# A helical minibinder against shikimate kinase

The binder covers a surface of shikimate kinase, from Actinomycetota, formed by helices, loops and a short stretch of strand. Leucine, valine, isoleucine and tryptophan give this surface nonpolar patches, with acidic, basic and neutral polar side chains among them.

Target sequence: MSGHAAVLVTGMSGVGKSTTLCGLAKRGYVTVDTDDGDWIEVVDGEPLWREPLIDALLSQRRDAPLFVQGTVANQWRFYDRFDAVVLLTAPTDVVLDRLRLRTNNPFGKSADERARILADIAEVEPLLRQSATHEIDTTRPLPEVIDVLVGIAETAV

Starting binder sequence: SAEEWEEALAAHRELFAALMEIVEAAGGEEGERLNKLVHLHMFELYVYIAYQYGSEEWRSLIR

The binder has 63 residues in three helices. Each round makes one or more substitutions in the template, the best design so far, and is judged against it. All structures and binding outcomes here come from computational prediction, and none has been measured.

## The central helix and its flanks

Round 1 changes binder histidine 39 to phenylalanine, glutamate 44 to phenylalanine and tyrosine 46 to arginine. The variant ranks far lower. In the template, His39 lies against target Leu127 and Gln130, Glu44 hydrogen-bonds to target Trp76, and Tyr46 covers target Glu123 and Val124. The variant cannot be placed reliably, so its contacts are unknown and no single substitution can be blamed.

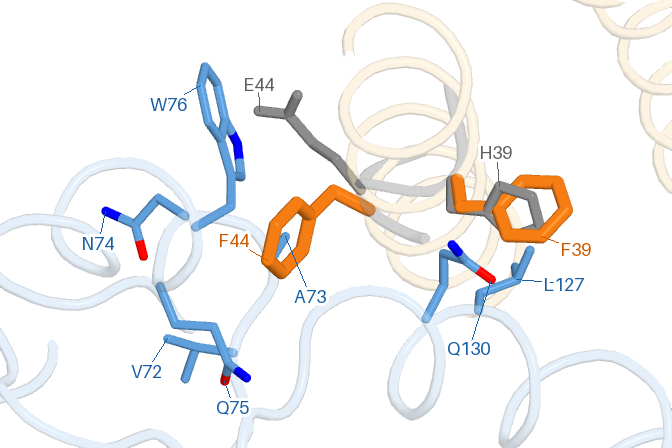
Histidine 39 and glutamate 44 to phenylalanine, overlaid on the template pose near target Trp76 and Leu127, with old side chains gray, new ones orange and target residues blue. Only one of the repeated predictions is pictured each time, with dashes for its possible hydrogen bonds; the text follows the consensus of the predictions, so the two can differ.

Round 2 combines asparagine 35 to aspartate, glutamine 52 to methionine and glutamate 57 to asparagine. It underperforms badly in silico, leaving no dependable binding geometry. Binder Asn35 only grazes target Gln130, but Gln52 hydrogen-bonds to the backbone of target Asp44, and Glu57 rests on target Phe107. Methionine lacks glutamine's amide, which is one possible cause among several.

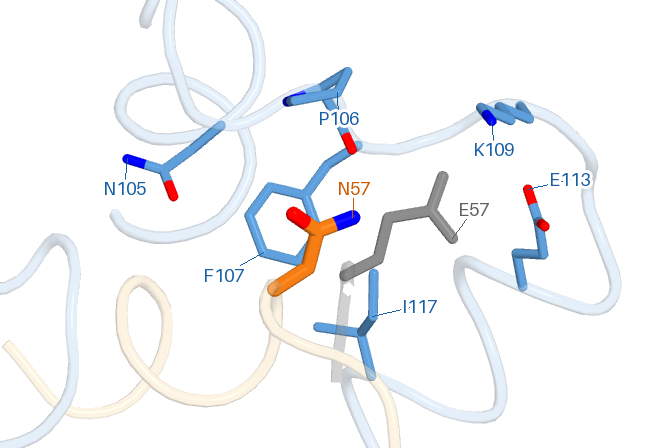
Glutamate 57 to asparagine, overlaid on the template pose near target Phe107 and Glu113.

In round 3, phenylalanine 16 to isoleucine is predicted to destabilize the complex greatly. The template's ring, on the first helix, leans on target Leu127. The variant's placement is uncertain, but a shorter, branched side chain may fail to reach that leucine or to support the binder's own helical packing.

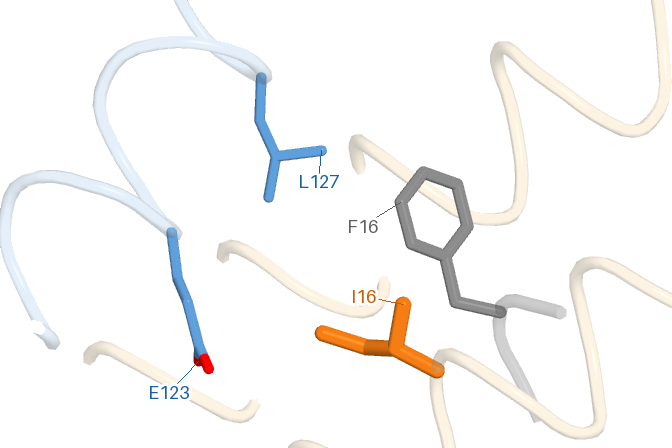
Phenylalanine 16 to isoleucine, beside target Glu123 and Leu127.

Round 4 takes arginine 13 to tyrosine, glutamine 52 to asparagine and leucine 61 to phenylalanine, and ranks far lower. Binder Arg13 forms a salt bridge with target Glu123, which tyrosine cannot do. Asparagine shortens the reach toward target Asp44, and phenylalanine adds bulk where binder Leu61 fits among target Phe107, Ile117 and Ile121. Any of these could matter, and no trustworthy structure emerges to separate them.

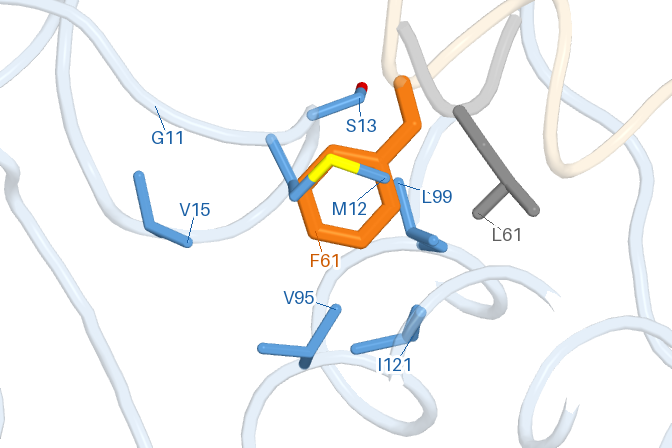
Leucine 61 to phenylalanine, overlaid on the template pose near target Ser13, Leu99 and Ile121.

Round 5 changes tyrosine 46 to asparagine, serine 60 to threonine and leucine 61 to asparagine. The computed ranking falls steeply, and the docking is uncertain. In the template, Ser60 and Leu61 both hydrogen-bond through their backbones to target Ser13. The asparagines replace larger side chains lying on target Val124, Ile117 and Ile121, so lost nonpolar packing may contribute.

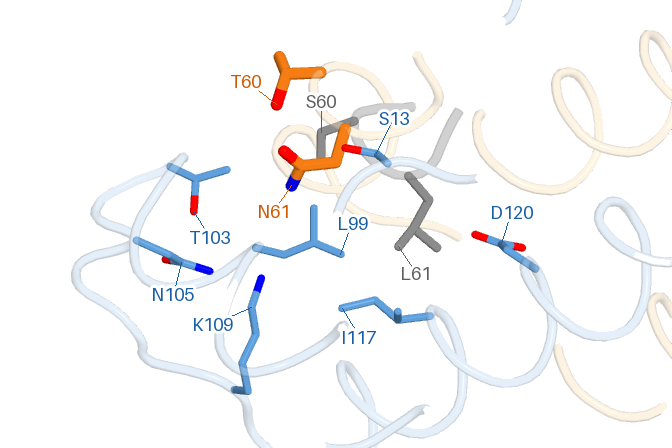
Leucine 61 to asparagine and serine 60 to threonine, near target Ser13 and Ile117.

Arginine 13 to asparagine, alone in round 6, ranks far below the template. No reliable complex is modelled, but a short, neutral amide cannot reproduce the salt bridge to target Glu123. This suggests that the position needs arginine's charge or length, in keeping with round 4.

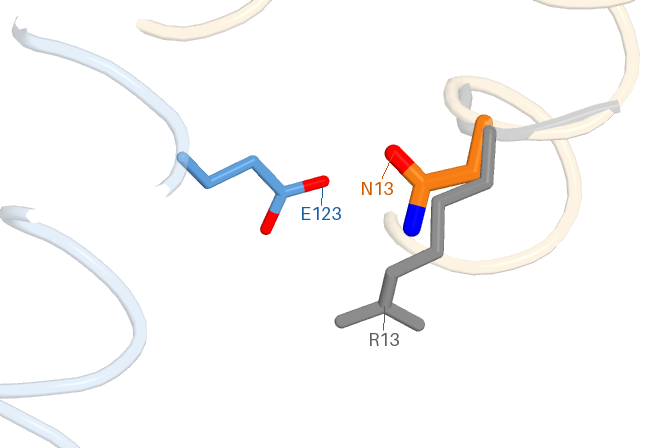
Arginine 13 to asparagine, overlaid on the template pose beside target Glu123.

## The patch around target Trp76

Round 7 changes leucine 40 to asparagine and is predicted to stabilize the complex greatly. Leucine touches target Trp76, Tyr79 and Ser131. Asparagine stays against both rings and hydrogen-bonds to the serine, so an amide appears to suit this partly polar site. Elsewhere, binder Arg13, Phe43 and Val47 gain packing on target Glu123, Ala73 and Glu46, respectively. The variant becomes the template.

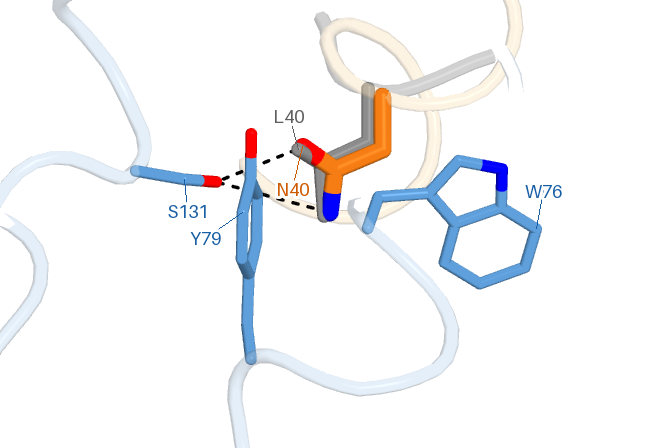
Leucine 40 to asparagine, among target Trp76, Tyr79 and Ser131.

In round 8, histidine 41 to leucine underperforms by a wide margin in silico. The histidine lies against target Trp76, whereas the leucine variant has no credible placement. A flat, polar ring probably complements the indole in a way that an aliphatic side chain does not.

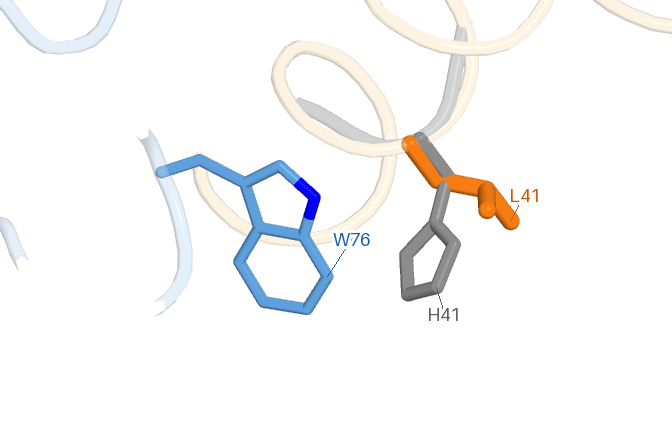
Histidine 41 to leucine, overlaid on the template pose beside target Trp76.

## The target's loops and the rim

Round 9 brings together tryptophan 5 to tyrosine, serine 60 to aspartate and isoleucine 62 to phenylalanine. The variant ranks higher, and all three enter the template. Binder Trp5 has no lasting target contact, while Tyr5 lies on target Arg116 and hydrogen-bonds to target Asp120. Binder Phe62 keeps isoleucine's contact with target Met12 and extends to target Thr71 and Val124. Binder Asp60 loses the backbone hydrogen bond to target Ser13, and packing elsewhere shows both gains and losses. The new rings plausibly help, but their separate effects are untested.

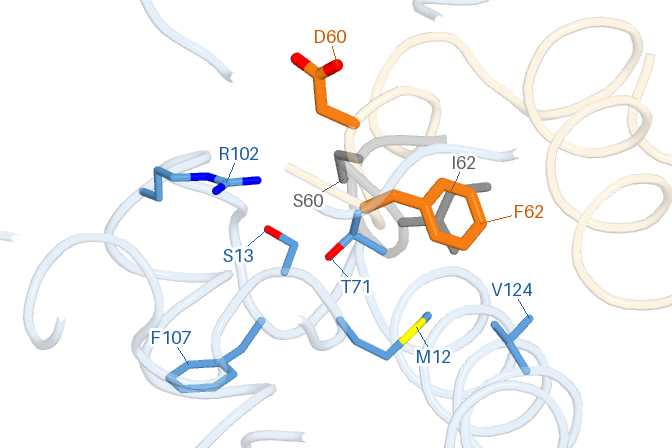
Isoleucine 62 to phenylalanine and serine 60 to aspartate, near target Met12, Ser13, Thr71 and Val124.

Leucine 37 to valine, in round 10, leaves the ranking about the same and is not kept. The shorter side chain loses leucine's contact with target Trp76, which therefore seems to contribute little.

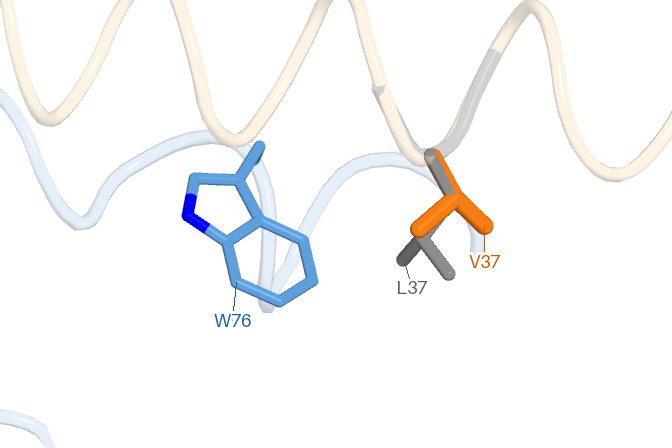
Leucine 37 to valine, beside target Trp76.

Round 11 changes tyrosine 48 to asparagine and ranks roughly level with the template, which stays. Tyrosine only brushes target Glu46, whereas asparagine hydrogen-bonds to it. Binder Gln52 meanwhile loses its bond to the backbone of target Asp44, so gain and loss may cancel.

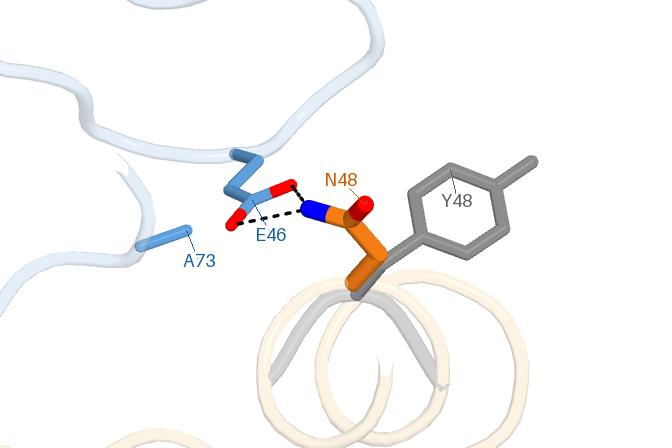
Tyrosine 48 to asparagine, near target Glu46 and Ala73.

In round 12, arginine 63 to lysine has no clear effect on predicted stability. The binder's terminal arginine rests on target Asp35 and bonds through its backbone to target Ser13. Lysine's backbone bonds to target Lys17 instead, suggesting an adaptable chain end. Arginine is retained.

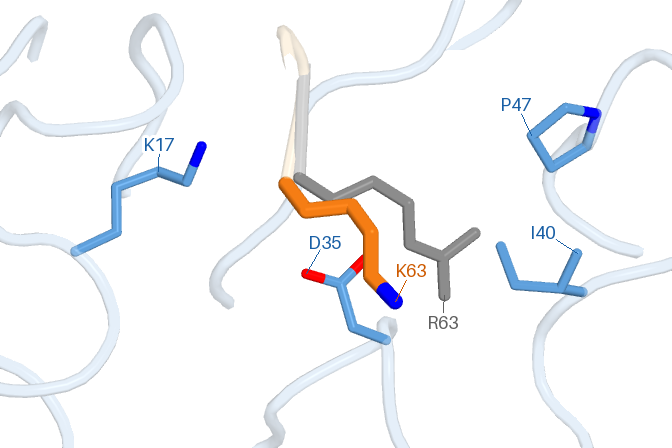
Arginine 63 to lysine, near target Lys17 and Asp35.

Round 13 combines arginine 13 to tyrosine, leucine 37 to methionine and phenylalanine 62 to serine. Together they are predicted to destabilize the complex severely, and the new contacts cannot be established. Tyrosine forfeits the salt bridge to target Glu123, and serine is too small to span target Met12, Thr71 and Val124. Both seem likelier causes than methionine beside target Trp76, although none is isolated.

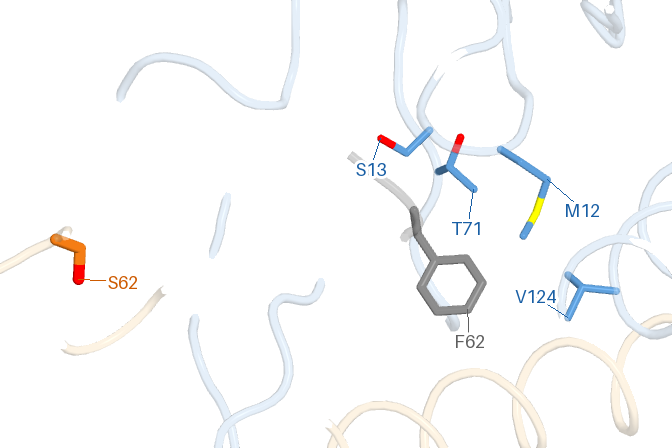
Phenylalanine 62 to serine, overlaid on the template pose near target Met12, Thr71 and Val124.

## The nonpolar center and its charged borders

Round 14 changes phenylalanine 43 to isoleucine and ranks far lower. Isoleucine still meets target Val124, Leu127 and Leu128, but loses the ring's reach to target Val72, Ala73 and Gln75. Binder Met42 also leaves target Leu127, and binder Tyr5 loses its hydrogen bond. The site appears to need a side chain large enough to bridge both sides.

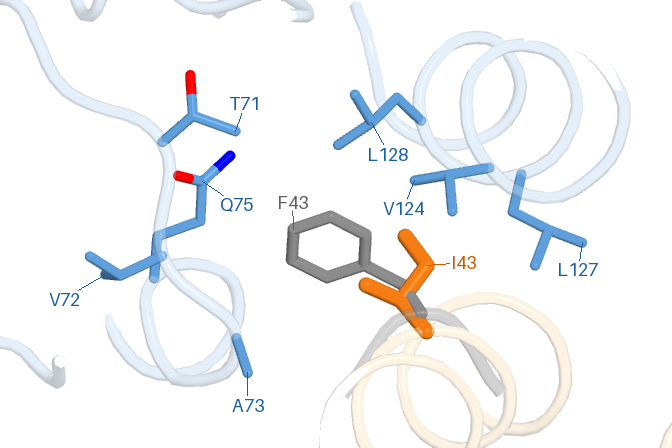
Phenylalanine 43 to isoleucine, among target Val72, Ala73, Val124 and Leu128.

Tyrosine 51 to histidine, in round 15, performs about as well as the template in silico and is not adopted. Either ring lies on target Glu46 and Pro47, so the smaller one seems sufficient. Added contacts between binder Tyr48 and target Glu46 bring no evident benefit.

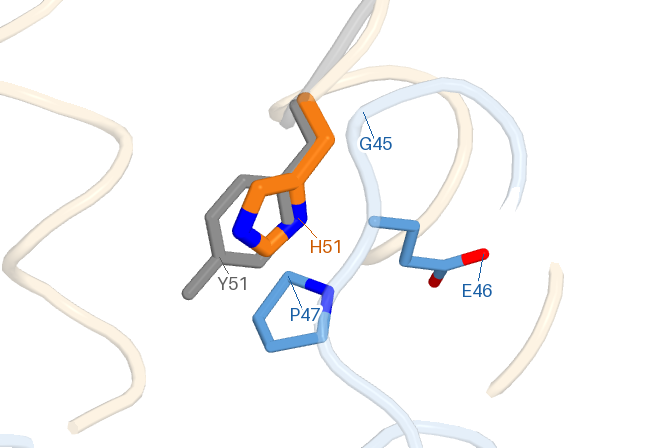
Tyrosine 51 to histidine, beside target Gly45, Glu46 and Pro47.

Round 16, glutamate 6 to leucine, leaves the ranking essentially unchanged. Both side chains only skim target Arg116 in this setting, which may explain why removing the charge costs so little. Glutamate stays.

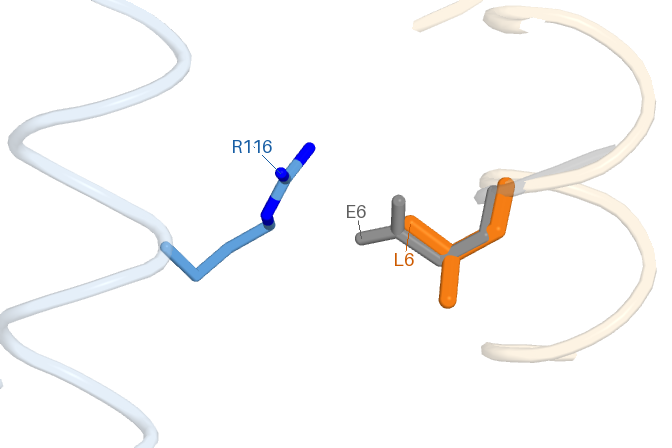
Glutamate 6 to leucine, beside target Arg116.

In round 17, tryptophan 58 to threonine outperforms the template in silico and is carried forward. Tryptophan lies on target Glu113 and Ile117, whereas threonine sits against target Asp120 and hydrogen-bonds to it. Binder Glu57 and Leu61 now reach target Ile117, and Leu61 gains a backbone hydrogen bond to target Ser13, although some packing on target Met12 and Thr71 is lost. The hydroxyl suits a carboxylate, and the smaller side chain may let the third helix settle more closely.

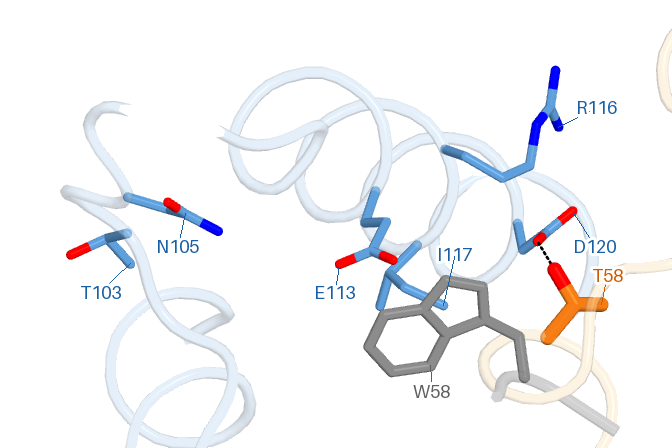
Tryptophan 58 to threonine, near target Glu113, Ile117 and Asp120.

Round 18 changes phenylalanine 43 to tyrosine and ranks about the same. Tyrosine preserves the ring's contacts, touches target Gln75 and hydrogen-bonds to the backbone of target Val72. That bond may merely repay the cost of taking a hydroxyl out of water. Phenylalanine remains in the template.

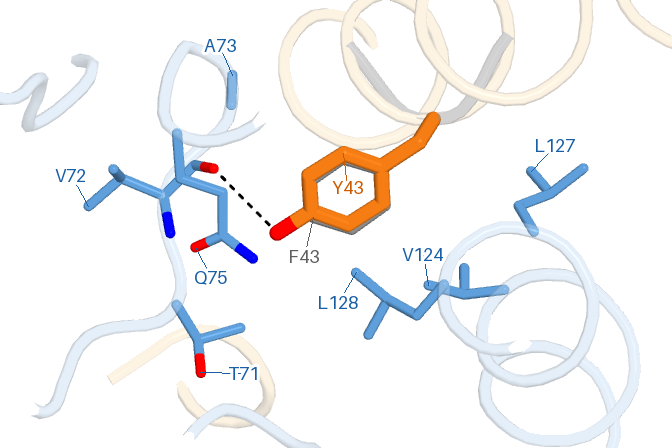
Phenylalanine 43 to tyrosine, among target Val72, Gln75, Val124 and Leu127.

Leucine 37 to isoleucine, in round 19, is about neutral for predicted stability and is not kept. Like valine, isoleucine makes no persistent contact with target Trp76, again suggesting that leucine's contact is dispensable.

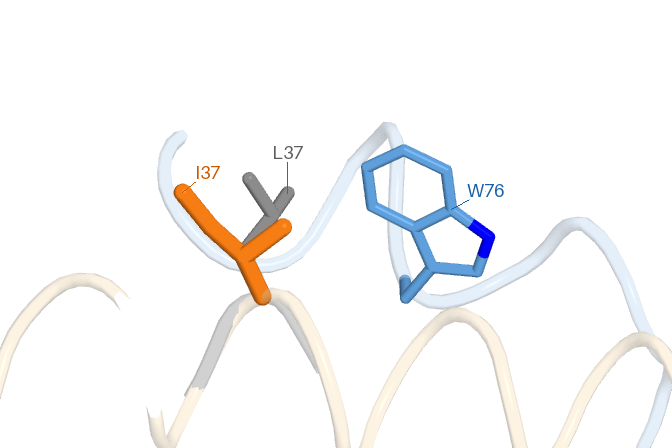
Leucine 37 to isoleucine, beside target Trp76.

## The interface as a whole

The best design is the template from round 17, which ranks far above the start. It carries tryptophan 5 to tyrosine, leucine 40 to asparagine, tryptophan 58 to threonine, serine 60 to aspartate and isoleucine 62 to phenylalanine.

Final binder sequence: SAEEYEEALAAHRELFAALMEIVEAAGGEEGERLNKLVHNHMFELYVYIAYQYGSEETRDLFR

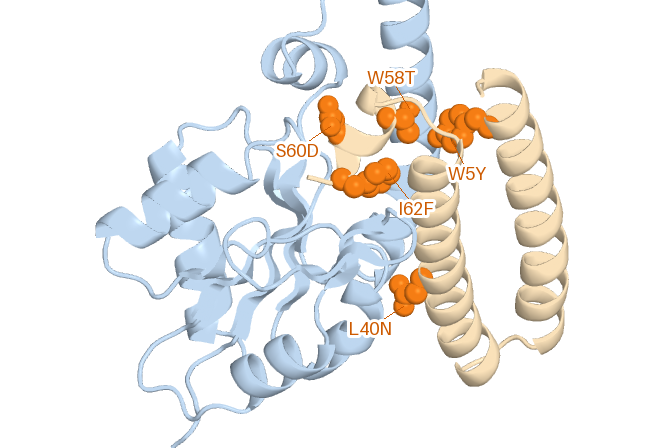
The final complex, with the target pale blue, the binder pale orange and side chains that differ from the start as orange spheres.

The predictions favor a binder with aromatic rings on the target's nonpolar center: phenylalanine or tyrosine at position 43, bridging target Val72 and Leu128, and phenylalanine at 16 against target Leu127. Around these they favor well-matched polar side chains: arginine at 13 for target Glu123, histidine at 41 for target Trp76, asparagine at 40 for target Ser131 and threonine at 58 for target Asp120. Binder Tyr5, Glu44, Tyr46, Leu61 and Phe62 also line the interface, but evidence for them comes only from combined substitutions.

Binder positions 6, 37, 48, 51 and 63 tolerate the replacements tested singly, and an added hydrogen bond does not always raise the ranking. The predictions disfavor branched aliphatic side chains in place of the rings at 16, 41 and 43, loss of the long, positive side chain at 13, and bulky hydrophobic residues at 40 and 58, where smaller polar ones find hydrogen-bond partners.